# A helical minibinder against TsaE

The starting design is an 83-residue minibinder that rests two helices against TsaE, a tRNA threonylcarbamoyladenosine biosynthesis protein from an unclassified member of the Bacillota.

Target sequence: MDVGGNLRFVSHSAEQTADLGCGLGRVLKPGDIICLEGDLGAGKTCLARGIARGLGVDAASVSSPTFVLAQEYPGRLKVYHLDLYRLTSSDEVEDAGLDEYIWGGGVAIIEWPEVYTPLREHDRLVVKIMYGPGELCRELVFIPHGERYRRLLEEMRTC

Starting binder sequence: VSEIERRMREIETKLEILDIIQQFLQKLLKEVKEEGGSEEIYRFIEDEIEEVENLMEILKFLYKKLLIEKKEEEAEEEEEENQ

Here is the predicted structure of the unmutated complex.
Amino acid sequence: MDVGGNLRFVSHSAEQTADLGCGLGRVLKPGDIICLEGDLGAGKTCLARGIARGLGVDAASVSSPTFVLAQEYPGRLKVYHLDLYRLTSSDEVEDAGLDEYIWGGGVAIIEWPEVYTPLREHDRLVVKIMYGPGELCRELVFIPHGERYRRLLEEMRTC
Amino acid sequence: VSEIERRMREIETKLEILDIIQQFLQKLLKEVKEEGGSEEIYRFIEDEIEEVENLMEILKFLYKKLLIEKKEEEAEEEEEENQ
């Protein structure tokens, strides 16, 4: 269901959410930046694990960091999984050196991206996951910012 | 220790416990899949993982709100002391 270049999916389970992430992960290229947004408790970490799986990362090695801000996983590309919830400003992100992961030419998967405002002016893919009408139902909206990500969504449609 | 800091420490402890549980469930799921366990068992474990991760996300939100509140209080105290 395509609206204004966005790609929309409905998920009825954590498995389906992870499978959608896996589909995205298969088409990622070096330098791609994926920002995860949406409703609280809707499944952002599950989606991140799916994306990492599509990049060839062992899903069991992907965890939600509690006290670290970034984890690096070896896949078919270098994967940086960032969780910025402990930070309150862009200066804090840069003071922690996390900008090196975001701009560093691997694949960046960013939870809680809103605190790092330079992202708003950079090409990126935003994936929103929101509650749907049923208890397990989720709506995922893939929002491309920039030509690279519009082409990425076209490739994702044909997989 | 302020009340805000105490609540933040409580959330950190809960996140640590949930992280341990999440890692255990992921390991268990991998083992059950490798041994050819039933689909019913897979789904049960996957549902528990999702529930744990969703709760962690809610706790991270509360933690972030407390952190912002703490920084606002610190800024007010510093301003009053310097005036």

Helix 2 makes most of the contacts, running past the target's Ala14, its Leu40–Thr45 stretch, Trp112 and the Tyr85–Thr88 loop. Helix 1 meets target Arg49, Asp58, Thr66, Phe67 and Arg86. All structures and effects described here are computed rather than measured. Each step mutates the best binder so far, called the parent.

## 1. K64H

Of the parent and the K64H variant, the variant is the better predicted binder, and it becomes the parent. On helix 2, Lys64 packs against target Tyr85 and hydrogen-bonds to the Leu87 backbone. Histidine bonds to the backbone of both and packs against target Thr88 and Trp112. A compact polar ring seems to suit this loop better than a flexible chain.

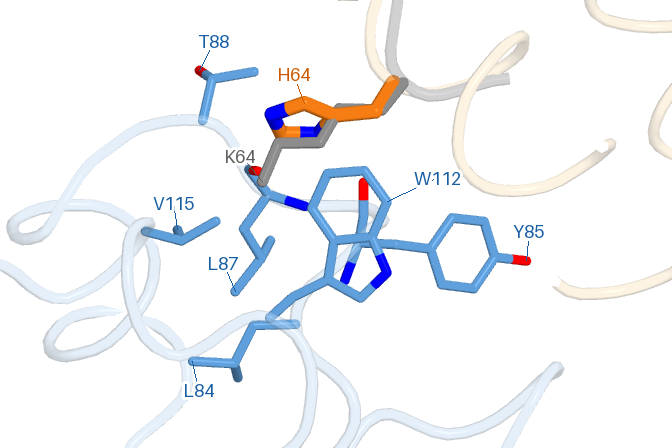
K64H near target Tyr85, Leu87, Thr88 and Trp112, with the old side chain gray, the new one orange and target residues blue. The close-ups each come from a single predicted structure, whose polar contacts are dashed; some don't hold up in repeat predictions, and the text doesn't count them.

## 2. E57H/I58L

E57H/I58L is predicted to bind far worse than the parent and is dropped. No reliable placement emerges for this variant. In the parent, Glu57 forms a salt bridge with target Lys44 and hydrogen-bonds to the Gly41 and Lys44 backbone, while Ile58 touches target Leu40. Losing the acid is a plausible cause, though the mutations are not separated.

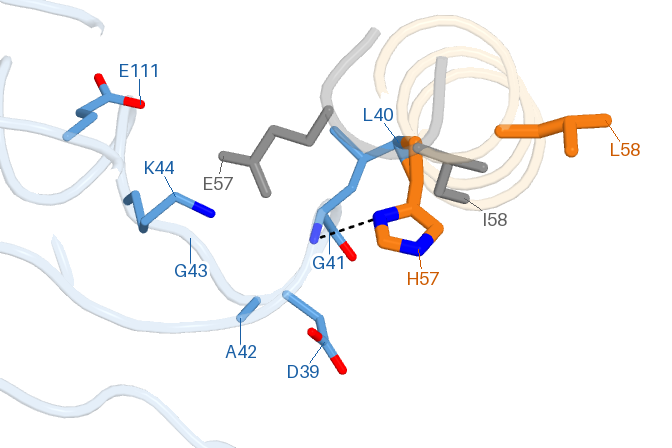
E57H/I58L beside the target's Asp39–Lys44 stretch and Glu111.

## 3. E16K/Y63W/K71L

With E16K/Y63W/K71L, the modelled hold on the target is far weaker, and the parent stays. The mutations reverse a charge beside target Phe67, enlarge the ring against Tyr85, and remove the amine that bonds to Thr88 and Glu92. Without a trustworthy model of the complex, none can be singled out.

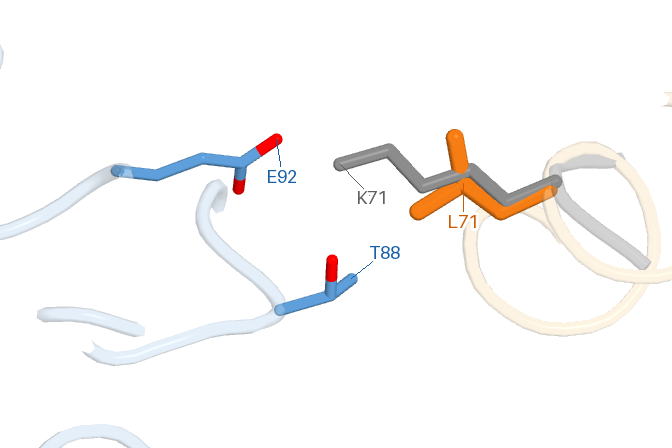
K71L, laid onto the parent's pose, near target Thr88 and Glu92.

## 4. L67D

L67D is predicted to reduce affinity sharply and is discarded. The binder's Leu67 packs against target Arg86 and Thr88, whereas the aspartate variant finds no convincing position on the target. Despite the nearby arginine, this site appears to need nonpolar bulk more than a negative charge.

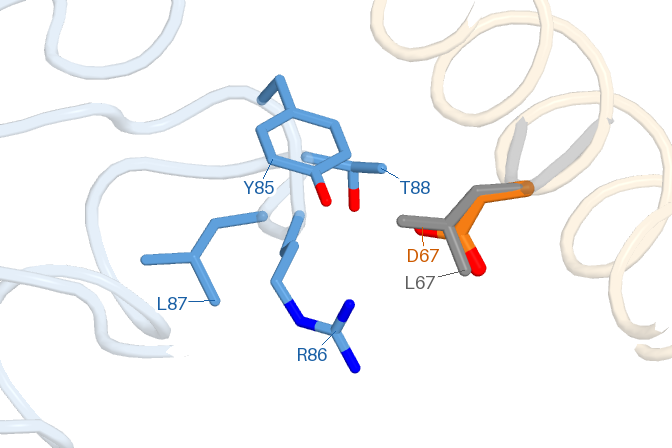
L67D, laid onto the parent's pose, beside the target's Tyr85–Thr88 loop.

## 5. I49V/E57D/Y63F

With I49V/E57D/Y63F, the binder is expected to bind better, and all three mutations carry forward. The shorter Asp57 keeps the salt bridge to target Lys44 and the bond to the Gly41 backbone, and no longer crowds the like-charged Glu111. Phe63 adds target Arg86 to the tyrosine's packing on Tyr85. Val49 only grazes target Arg49. Reduced repulsion and broader packing could both contribute.

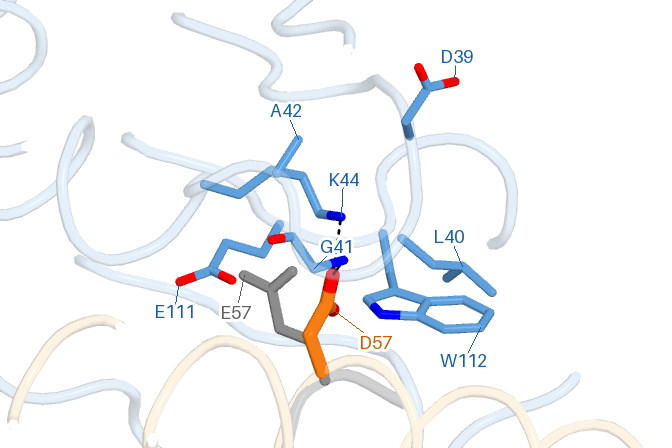
E57D near target Gly41, Lys44, Glu111 and Trp112.

## 6. F61Y

Between the parent and F61Y, neither is the better predicted binder, so Phe61 stays. Both rings pack against target Leu40 and Trp112, and the added hydroxyl finds no partner.

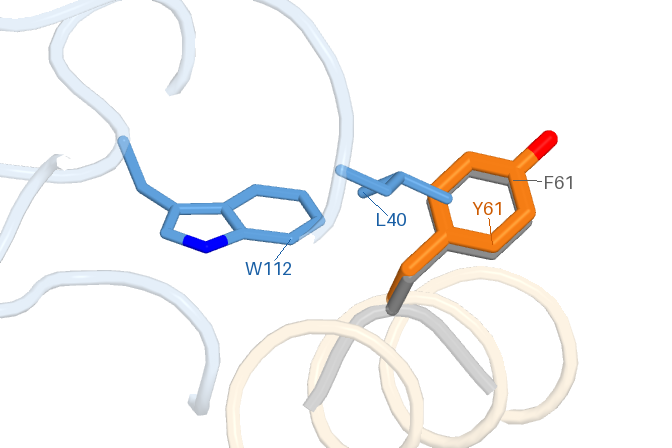
F61Y beside target Leu40 and Trp112.

## 7. E12D/E16Q/E46F

E12D/E16Q/E46F is predicted to bind better than the parent and replaces it. On helix 2, Glu46 has no lasting contact, but phenylalanine packs against target Ala14 and Glu15. On helix 1, Asp12 keeps the salt bridge to target Arg86 and Gln16 still lies against Phe67. The new ring is the likeliest contributor, although it is not tested alone.

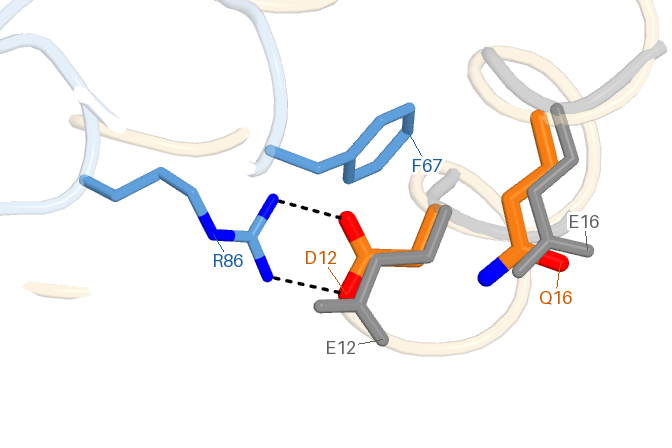
E12D/E16Q near target Phe67 and Arg86.

## 8. Q26L/E31A

In the Q26L/E31A variant, the computed grip is stronger, and both mutations are kept. Gln26 only brushes target Arg49, Ala59, Ala60 and Val62, whereas leucine settles against Ala60, a plausible nonpolar match. Position 31 makes no stable contact either way. The binder's Gln23 also gains a hydrogen bond to target Ser63, and its Phe46 reaches Ala18, so the benefit may be partly indirect.

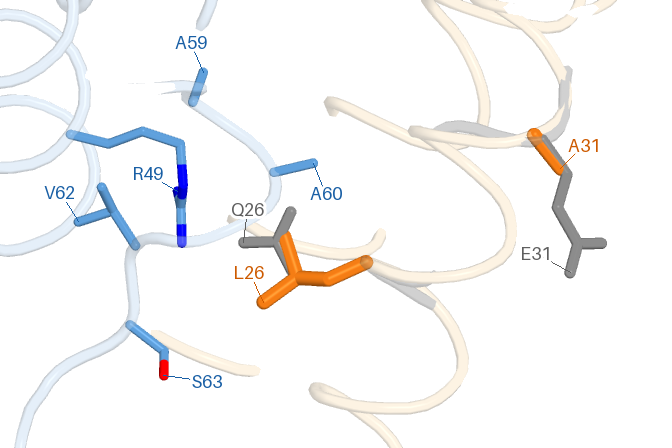
Q26L/E31A with target Arg49, Ala59, Ala60, Val62 and Ser63.

## 9. D12N/Q22E/E53D

D12N/Q22E/E53D is predicted to be roughly neutral for affinity and is not kept. Glu22 turns a marginal position into a salt bridge with target Arg49 and a bond to the Ser64 backbone. However, Asn12 holds target Arg86 by only a hydrogen bond, and Asp53 loses the Cys46 backbone bond while still pairing with Arg49. Gains and losses may cancel.

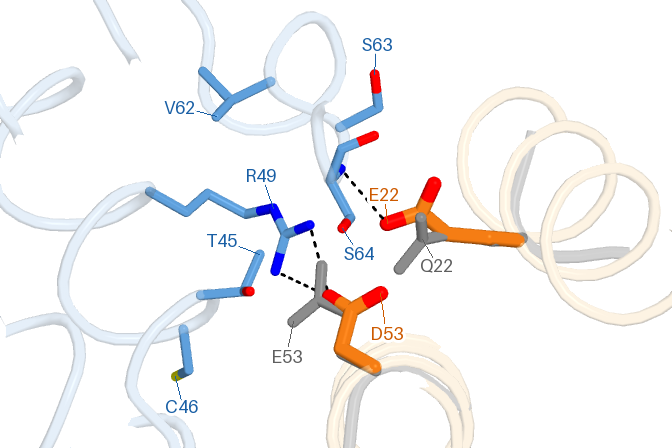
E53D and Q22E near target Thr45, Cys46, Arg49 and Ser64.

## 10. D12N/Q16A/Q22R

With D12N/Q16A/Q22R, the binder is expected to bind about as well as before, and the parent stands. Arg22 adds hydrogen bonds to target Thr66 and the Ser64 backbone. Asn12 again trades its salt bridge for a hydrogen bond. Ala16 still touches target Phe67, but the binder's Leu15 and Asp19 lose that ring. Extra polar contacts need not yield a net gain.

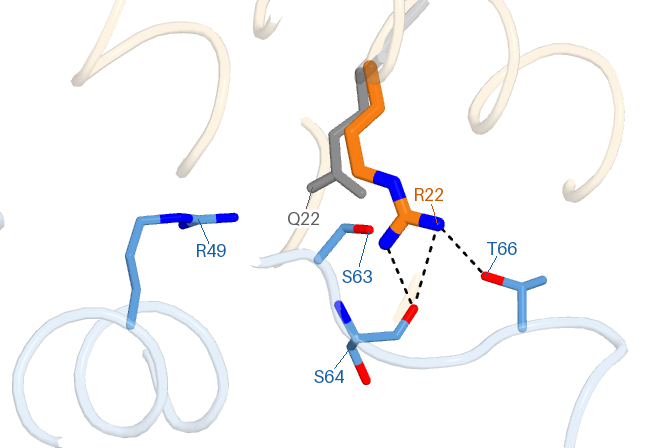
Q22R near target Arg49, Ser63, Ser64 and Thr66.

## 11. F46H/I68K

Of the parent and F46H/I68K, the parent is the better predicted binder and is retained. Phe46 by now covers target Ala14, Glu15, Ala18 and Cys46, while the smaller, more polar histidine reaches only Ala14. Lys68 packs on target Thr88, which isoleucine scarcely meets. The lost coverage at position 46 is the likelier cost.

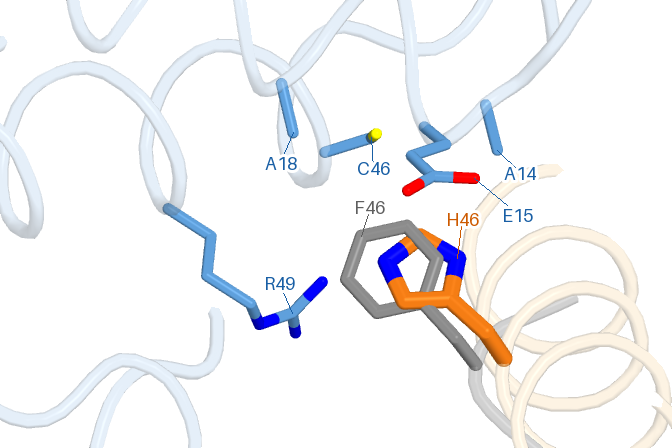
F46H near target Ala14, Glu15, Ala18 and Cys46.

## 12. E50M

E50M is computed to bind about as well as the parent and is set aside. Methionine packs against target Ala14 and Cys46 just as glutamate does, suggesting that the negative charge is dispensable here.

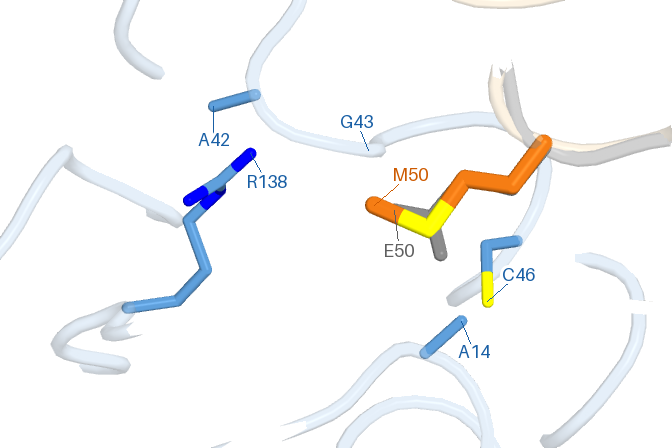
E50M near target Ala14, Cys46 and Arg138.

## 13. Q22K/I58P/K60V

With Q22K/I58P/K60V, the predicted hold is much weaker, so the variant is dropped. Val60 packs on target Tyr85 and Trp112 but gives up lysine's salt bridge to Asp83 and hydrogen bond to Thr66. Pro58 lacks a backbone NH and may distort helix 2, and nearby Asn54 loses its bond to target Gly41. Either mutation could outweigh Lys22's new hydrogen bond to target Ser63.

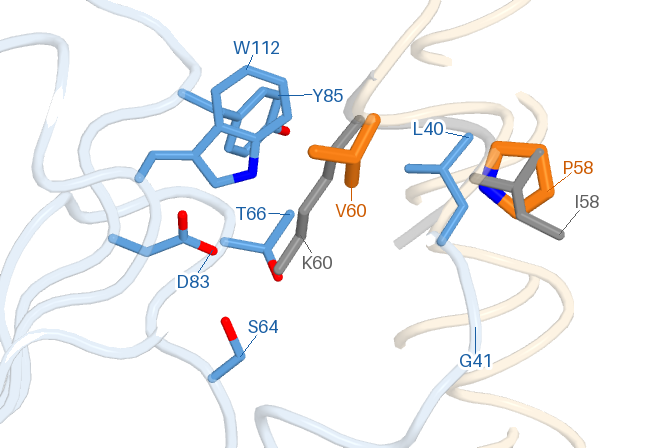
K60V and I58P near target Leu40, Thr66, Asp83, Tyr85 and Trp112.

## 14. L15M/E50K/E53D

L15M/E50K/E53D is computed to reduce affinity and is not kept. Met15 preserves leucine's packing on target Phe67 and Tyr85, but Lys50 and Asp53 each lose contact with target Cys46. E53D also appears in the neutral step 9, so suspicion leans toward the positive charge at position 50, without proof.

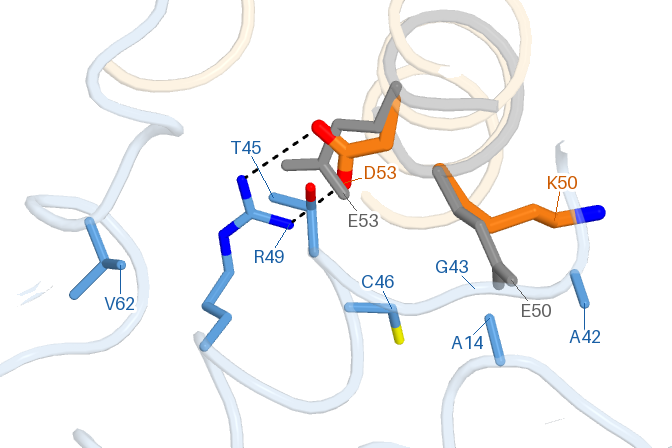
E53D and E50K near target Ala14, Thr45, Cys46 and Arg49.

## 15. F46R/H64V/I68K

With F46R/H64V/I68K, the binder is expected to bind worse, and the parent remains. Arg46 gives up the ring's packing and merely skims target Glu15. Val64 touches target Tyr85 and Trp112 but cannot make histidine's hydrogen bonds to the loop backbone. Lys68 has no steady partner, and the binder's Lys71 loses its salt bridge to target Glu92. These losses may act together.

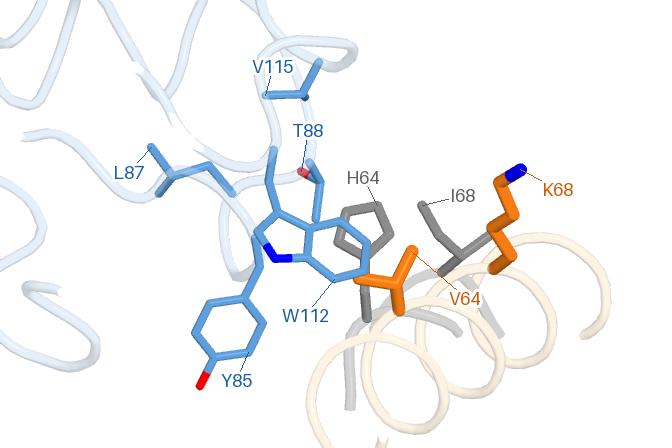
H64V and I68K near target Tyr85, Leu87, Thr88 and Trp112.

## 16. D12E/Q16E

Between the parent and D12E/Q16E, predicted binding favors neither, and the parent is kept. The restored glutamates maintain the salt bridge to target Arg86 and the packing on Phe67. Since this reverses two of step 7's mutations at no evident cost, E46F probably accounts for that gain.

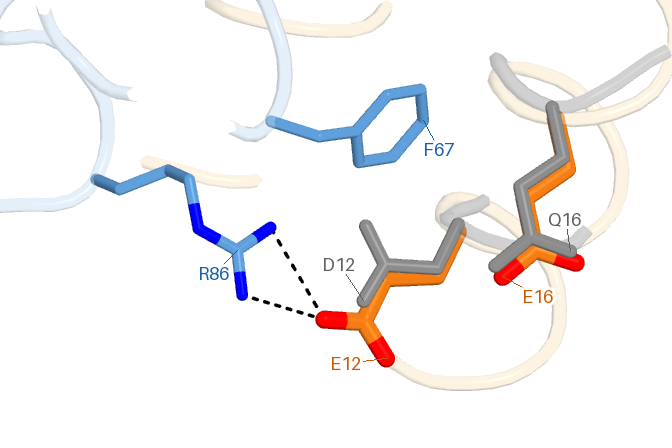
D12E/Q16E near target Phe67 and Arg86.

## The resulting design

The best design comes from step 8 and carries E12D/E16Q/Q26L/E31A/E46F/I49V/E57D/Y63F/K64H. It has a confidently modelled interface and is predicted to bind far better than the starting design.

Final sequence: VSEIERRMREIDTKLQILDIIQQFLLKLLKAVKEEGGSEEIYRFIFDEVEEVENLMDILKFLFHKLLIEKKEEEAEEEEEENQ

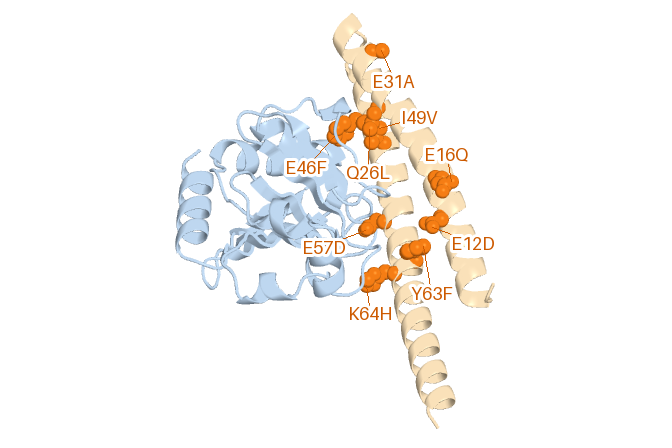
The final complex, with the target pale blue, the binder pale orange and side chains that differ from the start as orange spheres.

## What the target wants

The predictions favor an interface carried mainly by helix 2. The clearest single-mutation evidence supports histidine at binder position 64, bonding to the target's Tyr85–Leu87 backbone, and leucine at 67, against target Arg86 and Thr88. The predictions also favor phenylalanine at 46 over target Ala14 and Ala18, and aromatic rings at 61 and 63 against target Trp112 and Tyr85, respectively.

The favored designs pair acids at binder positions 53 and 57 with target Arg49 and Lys44, and lysines at 60 and 71 with target Asp83 and Glu92. On helix 1, leucine at 26 appears to suit target Ala60, while positions 12, 16 and 22 tolerate several side chains.

The predictions argue against aspartate at binder position 67. Less certainly, because these mutations come in groups, they also disfavor removing the charges at 57, 60 or 71, proline within helix 2, histidine or arginine at 46, and lysine at 50.